Side-chain swaps in a minibinder against a sigma-70 region 4 protein

The target was an RNA polymerase sigma-70 region 4 domain-containing protein from Bacillaceae.

Target sequence: MDNAEGVKTLLSDYPKFVSRKRLGEYEAAEVLLDLHNALELADLTDRQREAIRLVYFEDLTQAEAGKRMGIAKQNVEAYISNAARKIAGIYYYWAGHGEGYSTGGRING

Starting minibinder: GPPPPSRLTPEAEMAYAKWIIVPGPFTDAELDGVQWFIDFVARRSDDPRVQGVVERTRERIARARA

Predicted structure:
Amino acid sequence: MDNAEGVKTLLSDYPKFVSRKRLGEYEAAEVLLDLHNALELADLTDRQREAIRLVYFEDLTQAEAGKRMGIAKQNVEAYISNAARKIAGIYYYWAGHGEGYSTGGRING
Amino acid sequence: GPPPPSRLTPEAEMAYAKWIIVPGPFTDAELDGVQWFIDFVARRSDDPRVQGVVERTRERIARARA
């Protein structure tokens, strides 16, 4: 199962979380809290963070992001794919150990 | 029933998403959005890890505004 595609979908479909949050706002907020912690643990490089910012937050194509970064489109794609894989690895670890905010419940438990 | 006026707004979601990915800078409106987001989750969780994020985020917002 490719969790990296799920991470890319989360990043690309971010505005759609507003619709889902009308049906379970706290659960949707937990998605962002989990993403926050995953980003801190994934230890992304500055290039990986820049590629995510340009493509997902500034809505540039990968080719446009490449021009901004002074690199080829396929290198932008690799930065994003490698970042998504790092993030998905954190989620995979949490699933195997029953950790993360998205499942609710008390930490003291 | 539908949630009260303290629901999670699109502006707060976008601000918090930027907050966790981008180091800065942030406008006052964006900092307000991050504040709204953490106030929203703080009211709805007694999870110590969530409360820890809330406290650290409030401290970071205060520094950004100073």

All structures and binding effects described here came from a prediction model, and none was measured in a lab.

The first candidate swapped binder Glu13 to Asp and Pro48 to Phe. Glu13, in helix 1, had rested against target Val18, while Pro48, in helix 3, had no steady partner. Per the model, the pair probably lowered affinity. The binder could not be placed reliably, so neither swap could be singled out. The starting design remained the template, meaning the best design so far.

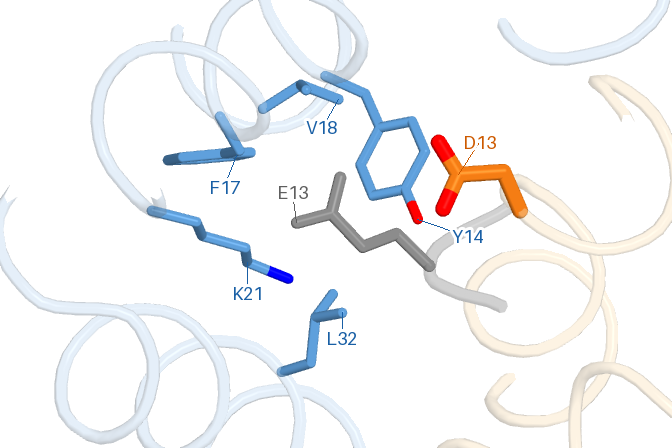
Glu13 to Asp, laid onto the earlier pose near target Tyr14, Val18 and Leu32, with the old side chain gray, the new one orange and target residues blue. Here and below, any dashes link polar atoms that lie close in one sampled model; the text goes by what most predictions agree on, which may be fewer bonds.

Next came binder Asp47 to Phe, at a loop position that had only grazed target Gly105. Predicted binding was about the same, and the swap was not kept. The ring found no lasting contact, which probably left it little to contribute.

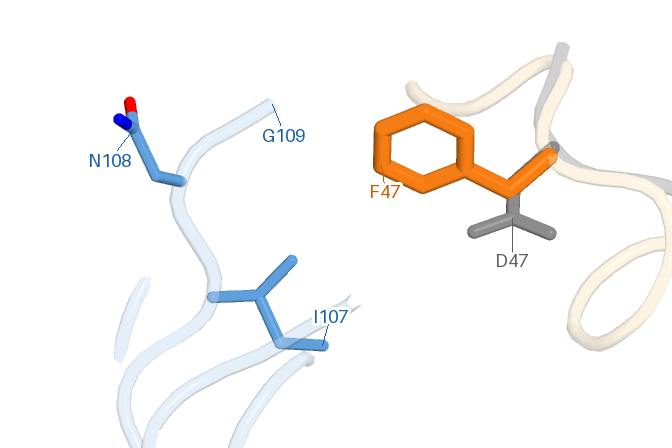
Asp47 to Phe, with the old binder laid onto the new pose, near target Ile107, Asn108 and Gly109.

The third candidate changed Met14 to Arg and Ala17 to Met in binder helix 1. Met14 had made no steady contact, and Ala17 had touched target Tyr14 and Phe57. Against the template, the predicted advantage went to the candidate by a wide margin. The pose shifted, and Met17 reached target Leu10, Leu11 and Leu32 as well as both rings. Arg14 lay against target Phe57 and hydrogen-bonded to the backbone of Leu11 and Tyr56. Methionine plausibly filled hydrophobic space that alanine left empty while arginine added a polar anchor, though their shares could not be separated here. This became the template.

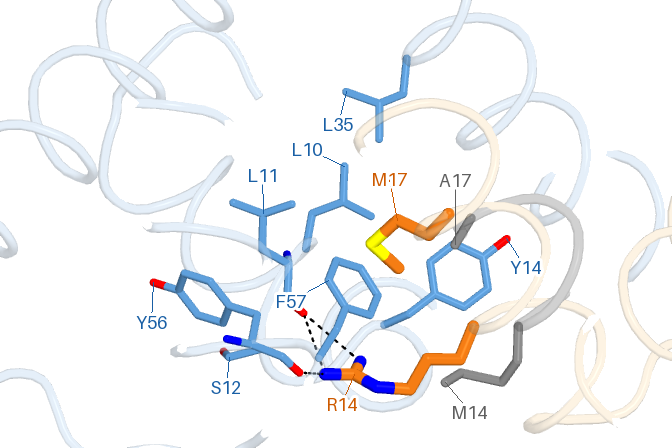
Ala17 to Met and Met14 to Arg among target Leu10, Leu11, Tyr14, Tyr56 and Phe57.

Binder Glu13 to Asp was then tried alone, with Glu13 now lying against target Tyr14 and Leu32. The model indicated that this probably cut affinity sharply. No dependable pose emerged. Aspartate keeps the charge but is one carbon shorter, so reach or its poorer helix propensity may have mattered.

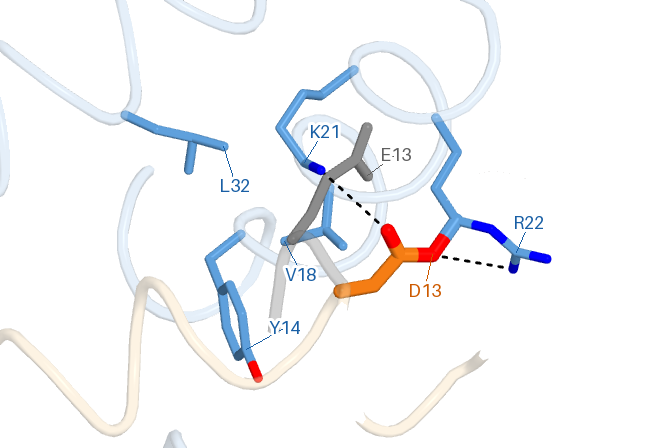
Glu13 to Asp near target Tyr14, Val18 and Leu32.

Another helix 1 candidate combined Lys18 to Arg with Ile20 to Leu. Lys18 had touched target Phe57, and Ile20 had sat against target Leu35, His36 and Leu39. Modelled binding afterward was weaker. Both residues kept those partners, but the pose shifted and binder Ile21 lost target Leu39. Disturbed packing may have outweighed a new hydrogen bond from the Leu20 backbone to target Arg49.

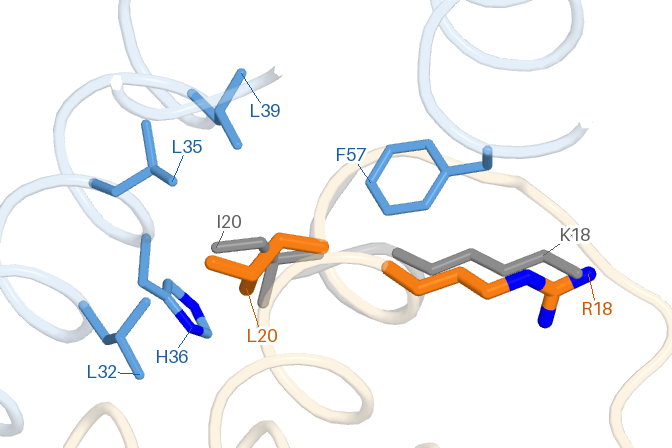
Ile20 to Leu and Lys18 to Arg beside target Leu35, His36, Leu39 and Phe57.

In binder helix 3, Val53, which had touched target Ile107, was swapped to Ile. The computed comparison favored the candidate over the template. Ile53 settled against target His36, suggesting that an extra carbon helped it fit against that helix. The swap was carried forward.

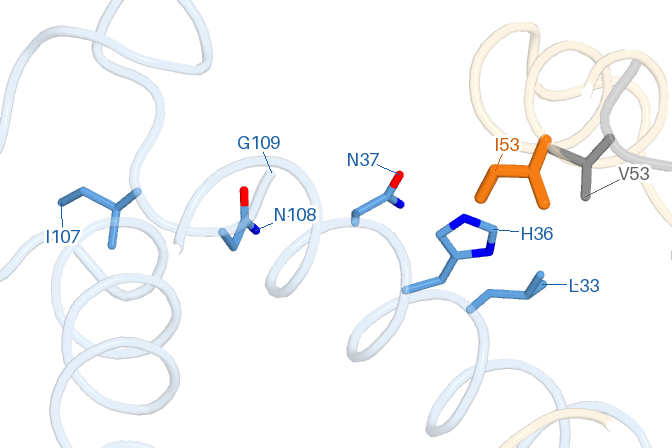
Val53 to Ile near target Leu33, His36 and Ile107.

The next candidate paired binder Glu13 to Ile with Val41 to Phe. Glu13 had contacted target Tyr14 and Leu32, and Val41, in helix 2, target Tyr26 and Leu33. According to the model, affinity probably fell steeply. Ile13 now met target Pro15, Val18 and Leu32, and Phe41 met target Ala29 and Leu33. Binder Met17 lost target Tyr14, and binder Phe37 lost target Leu33, so either bulkier residue may have unsettled its neighbors.

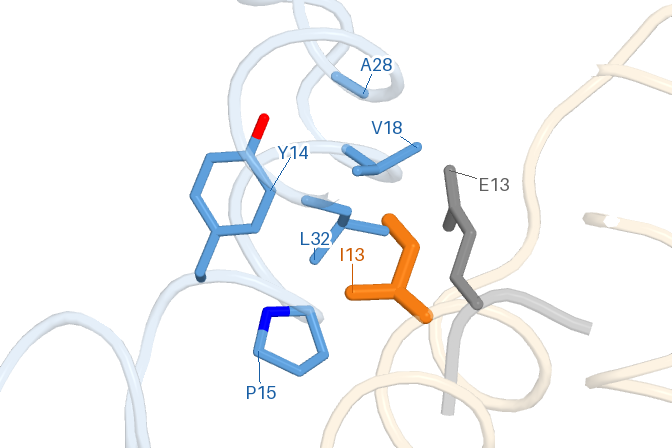
Glu13 to Ile near target Tyr14, Pro15, Val18 and Leu32.

Binder Ile53, resting on target His36, was changed to Tyr. Binding was predicted to be weaker. Tyrosine touched target Leu33 and hydrogen-bonded to His36, but binder Tyr16 lost its own bond to that histidine and binder Phe37 lost the leucine. The ring seemed to compete for partners already in use.

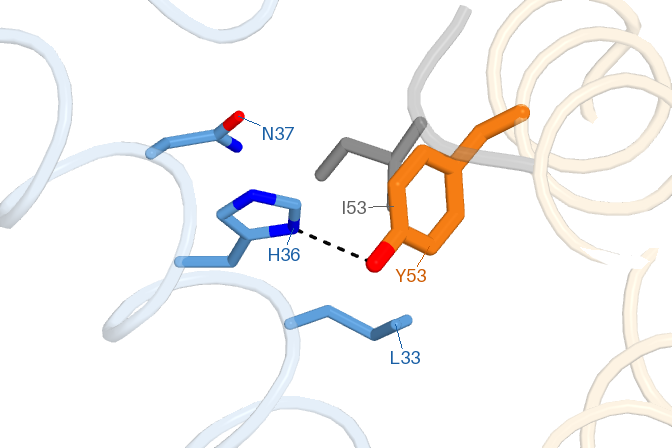
Ile53 to Tyr beside target Leu33, His36 and Asn37.

Binder Ile53 to Glu put an acid at the same contact with target His36. Here the template held a large predicted advantage. Glu53 still touched the histidine but lay close to target Glu40, making charge repulsion a likely cause.

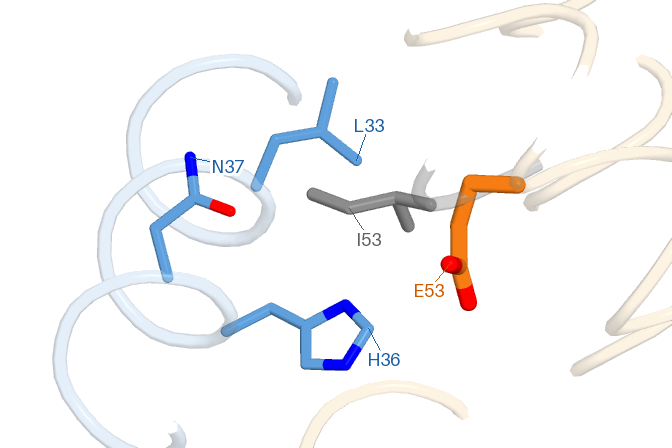
Ile53 to Glu beside target Leu33, His36 and Asn37.

Binder Ile20 to Asn came together with Phe40 to Ile. Ile20 had covered target Leu35, His36 and Leu39, while Phe40, in helix 2, had leaned on target Glu25 and Tyr26. Per the model, the swaps probably lowered affinity greatly. No trustworthy pose resulted. A polar amide among leucines and the loss of an aromatic contact could each have been costly.

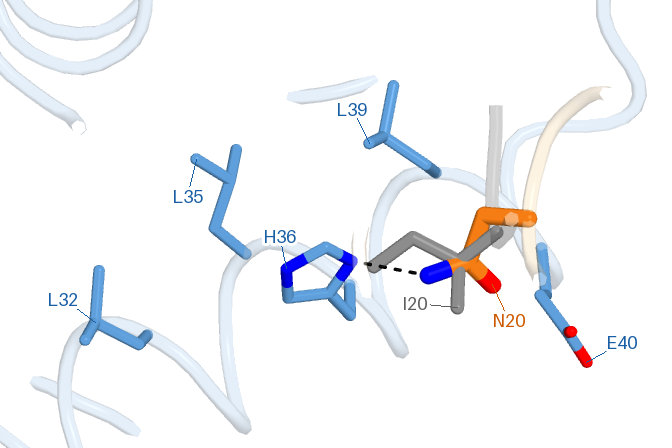
Ile20 to Asn near target Leu35, His36 and Leu39.

Arg43 to Ala shortened a residue in binder helix 2 that had no steady target partner. Computed binding was essentially unchanged, and the template stayed. Alanine made no contact either, as expected for a position outside the interface.

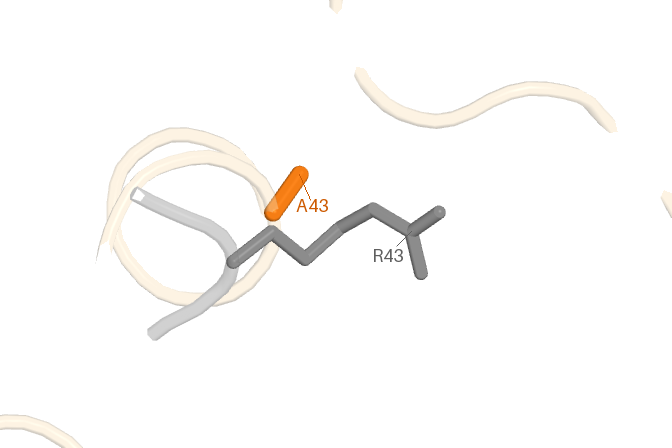
Arg43 to Ala, with no target residue close enough to draw.

Binder Arg14 to Phe replaced a residue that had touched target Phe57 and hydrogen-bonded to the backbone of target Tyr56. The prediction strongly favored the template. Phe14 contacted target Pro15 and Phe57, but its ring cannot donate a hydrogen bond, and the added packing apparently did not compensate.

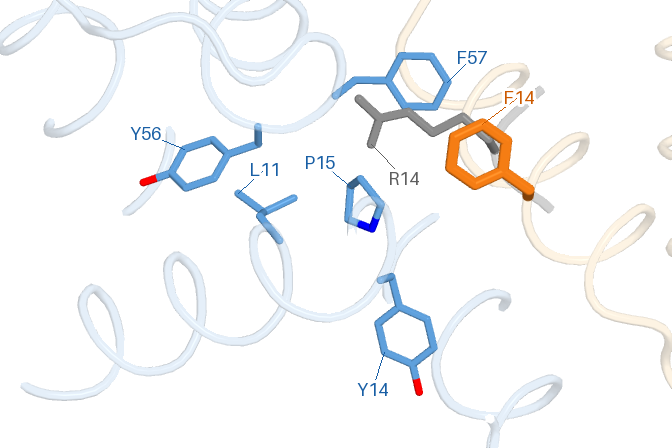
Arg14 to Phe near target Pro15, Tyr56 and Phe57.

In the loop after binder helix 1, Val22, which had lain against target Arg53, became Phe. The model pointed to a probable large drop in affinity. Phe22 kept that contact and reached target Phe57, while binder Arg14 lost Phe57 and binder Ile53 left target His36. The ring may have crowded out a more useful arrangement.

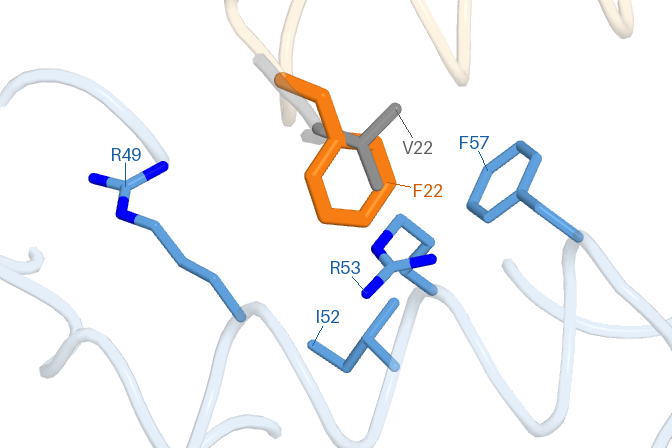
Val22 to Phe near target Arg49, Arg53 and Phe57.

Binder Ile53 to Leu altered only the branching of the side chain on target His36. Predicted binding was weaker afterward. Leucine touched the same histidine, so the contacts did not explain the loss, although a finer difference in fit was possible.

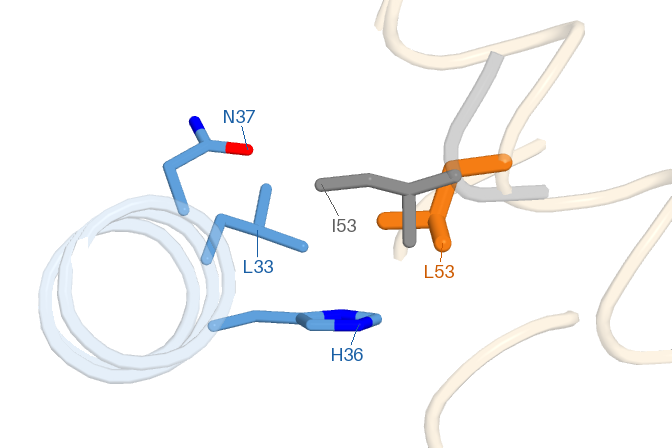
Ile53 to Leu beside target Leu33, His36 and Asn37.

Binder Arg14 to Met restored the starting residue where arginine had engaged target Tyr56 and Phe57. In the modelled comparison, the advantage went to the template. Met14 touched target Pro15 and Phe57 without the backbone hydrogen bond. This isolated a contribution from arginine and, like the Phe swap, suggested that its polar tip mattered.

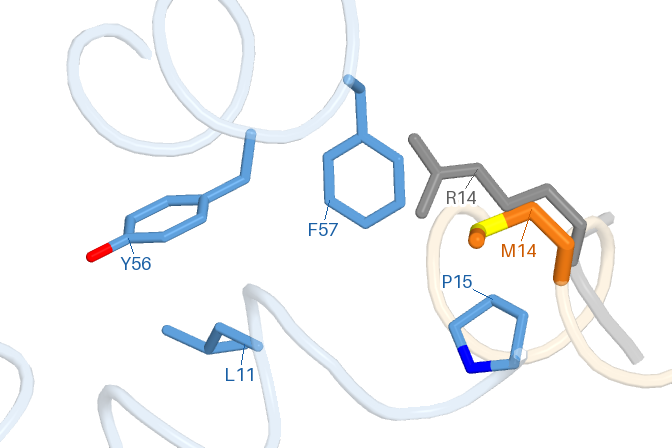
Arg14 to Met near target Pro15, Tyr56 and Phe57.

Ile21 to Tyr followed in binder helix 1. Ile21 had nestled against target Leu39, Ile52 and Phe57, with its backbone hydrogen-bonded to target Arg49. By the model's estimate, affinity probably dropped a long way. Tyr21 additionally reached target Leu11 and Arg53, but its backbone bond disappeared, as did the bond from binder Arg14 to target Tyr56. Binder Met17 also lost target Leu11. Tyrosine was likely too large for the space.

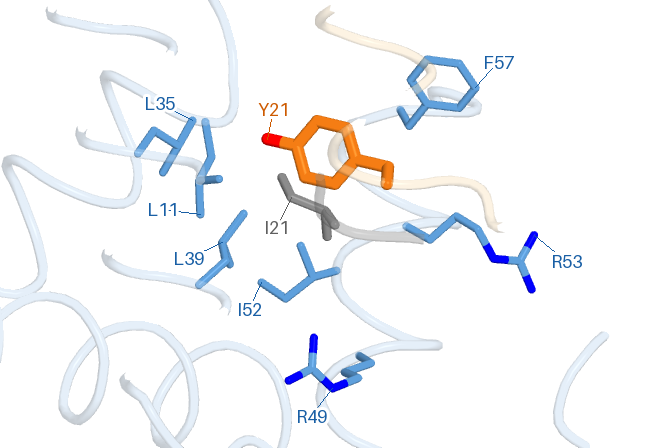
Ile21 to Tyr among target Leu11, Leu39, Ile52, Arg53 and Phe57.

Trp19 to Phe changed a residue in binder helix 1 with no steady hold on the target. Binding after the swap was predicted to be stronger. Phe19 had no steady partner either, though binder Met17 gained target Leu35 and binder Phe37 lost target Leu33. The contacts gave no clear explanation, and the effect may have come indirectly through the binder's own packing. The swap was kept.

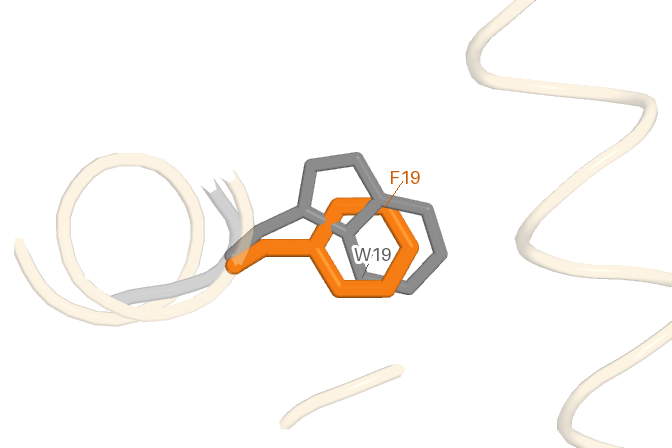
Trp19 to Phe, with no target residue near enough to show.

The best design overall carried Met14 to Arg, Ala17 to Met, Trp19 to Phe and Val53 to Ile. It had a confidently modelled interface and was predicted to bind far better than the start.

Final minibinder: GPPPPSRLTPEAERAYMKFIIVPGPFTDAELDGVQWFIDFVARRSDDPRVQGIVERTRERIARARA

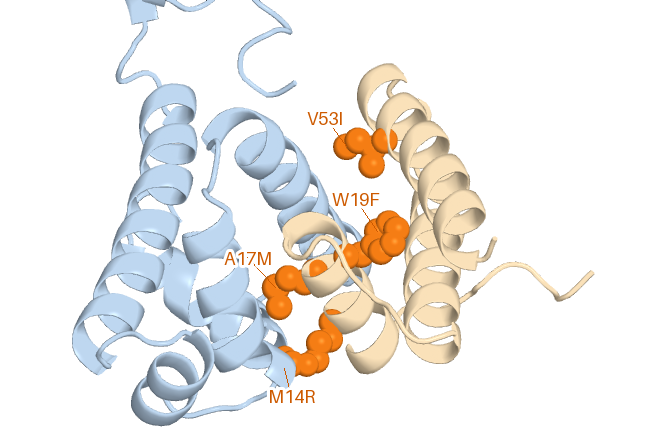
The whole final complex, with the target pale blue, the binder pale orange and side chains that differ from the start as orange spheres.

For this target, the predictions favored a closely fitted hydrophobic face on binder helix 1. That meant a long, flexible Met17 against target Leu10, Leu11, Leu32, Leu35 and Phe57, and isoleucines at binder positions 20 and 21 around target Leu39. At the edges, they favored Glu over Asp at binder position 13, a compact Val22, and Arg14, which in the final model formed a salt bridge with target Asp59. Binder Tyr16 supplied a hydrogen bond to target His36, and Phe was preferred to Trp at binder position 19.

Binder Phe37, Phe40, Val41 and Arg44 covered target Glu25, Tyr26, Ala29, Leu32 and Leu33, though none was tested alone. In helix 3, the predictions preferred Ile53, which finally rested on target Leu33, while binder Arg56 paired with target Glu40. They argued against an acid near that glutamate, a hydrophobic replacement for binder Arg14, and aromatic rings at binder positions 21, 22 and 53, where new contacts came at the expense of existing ones.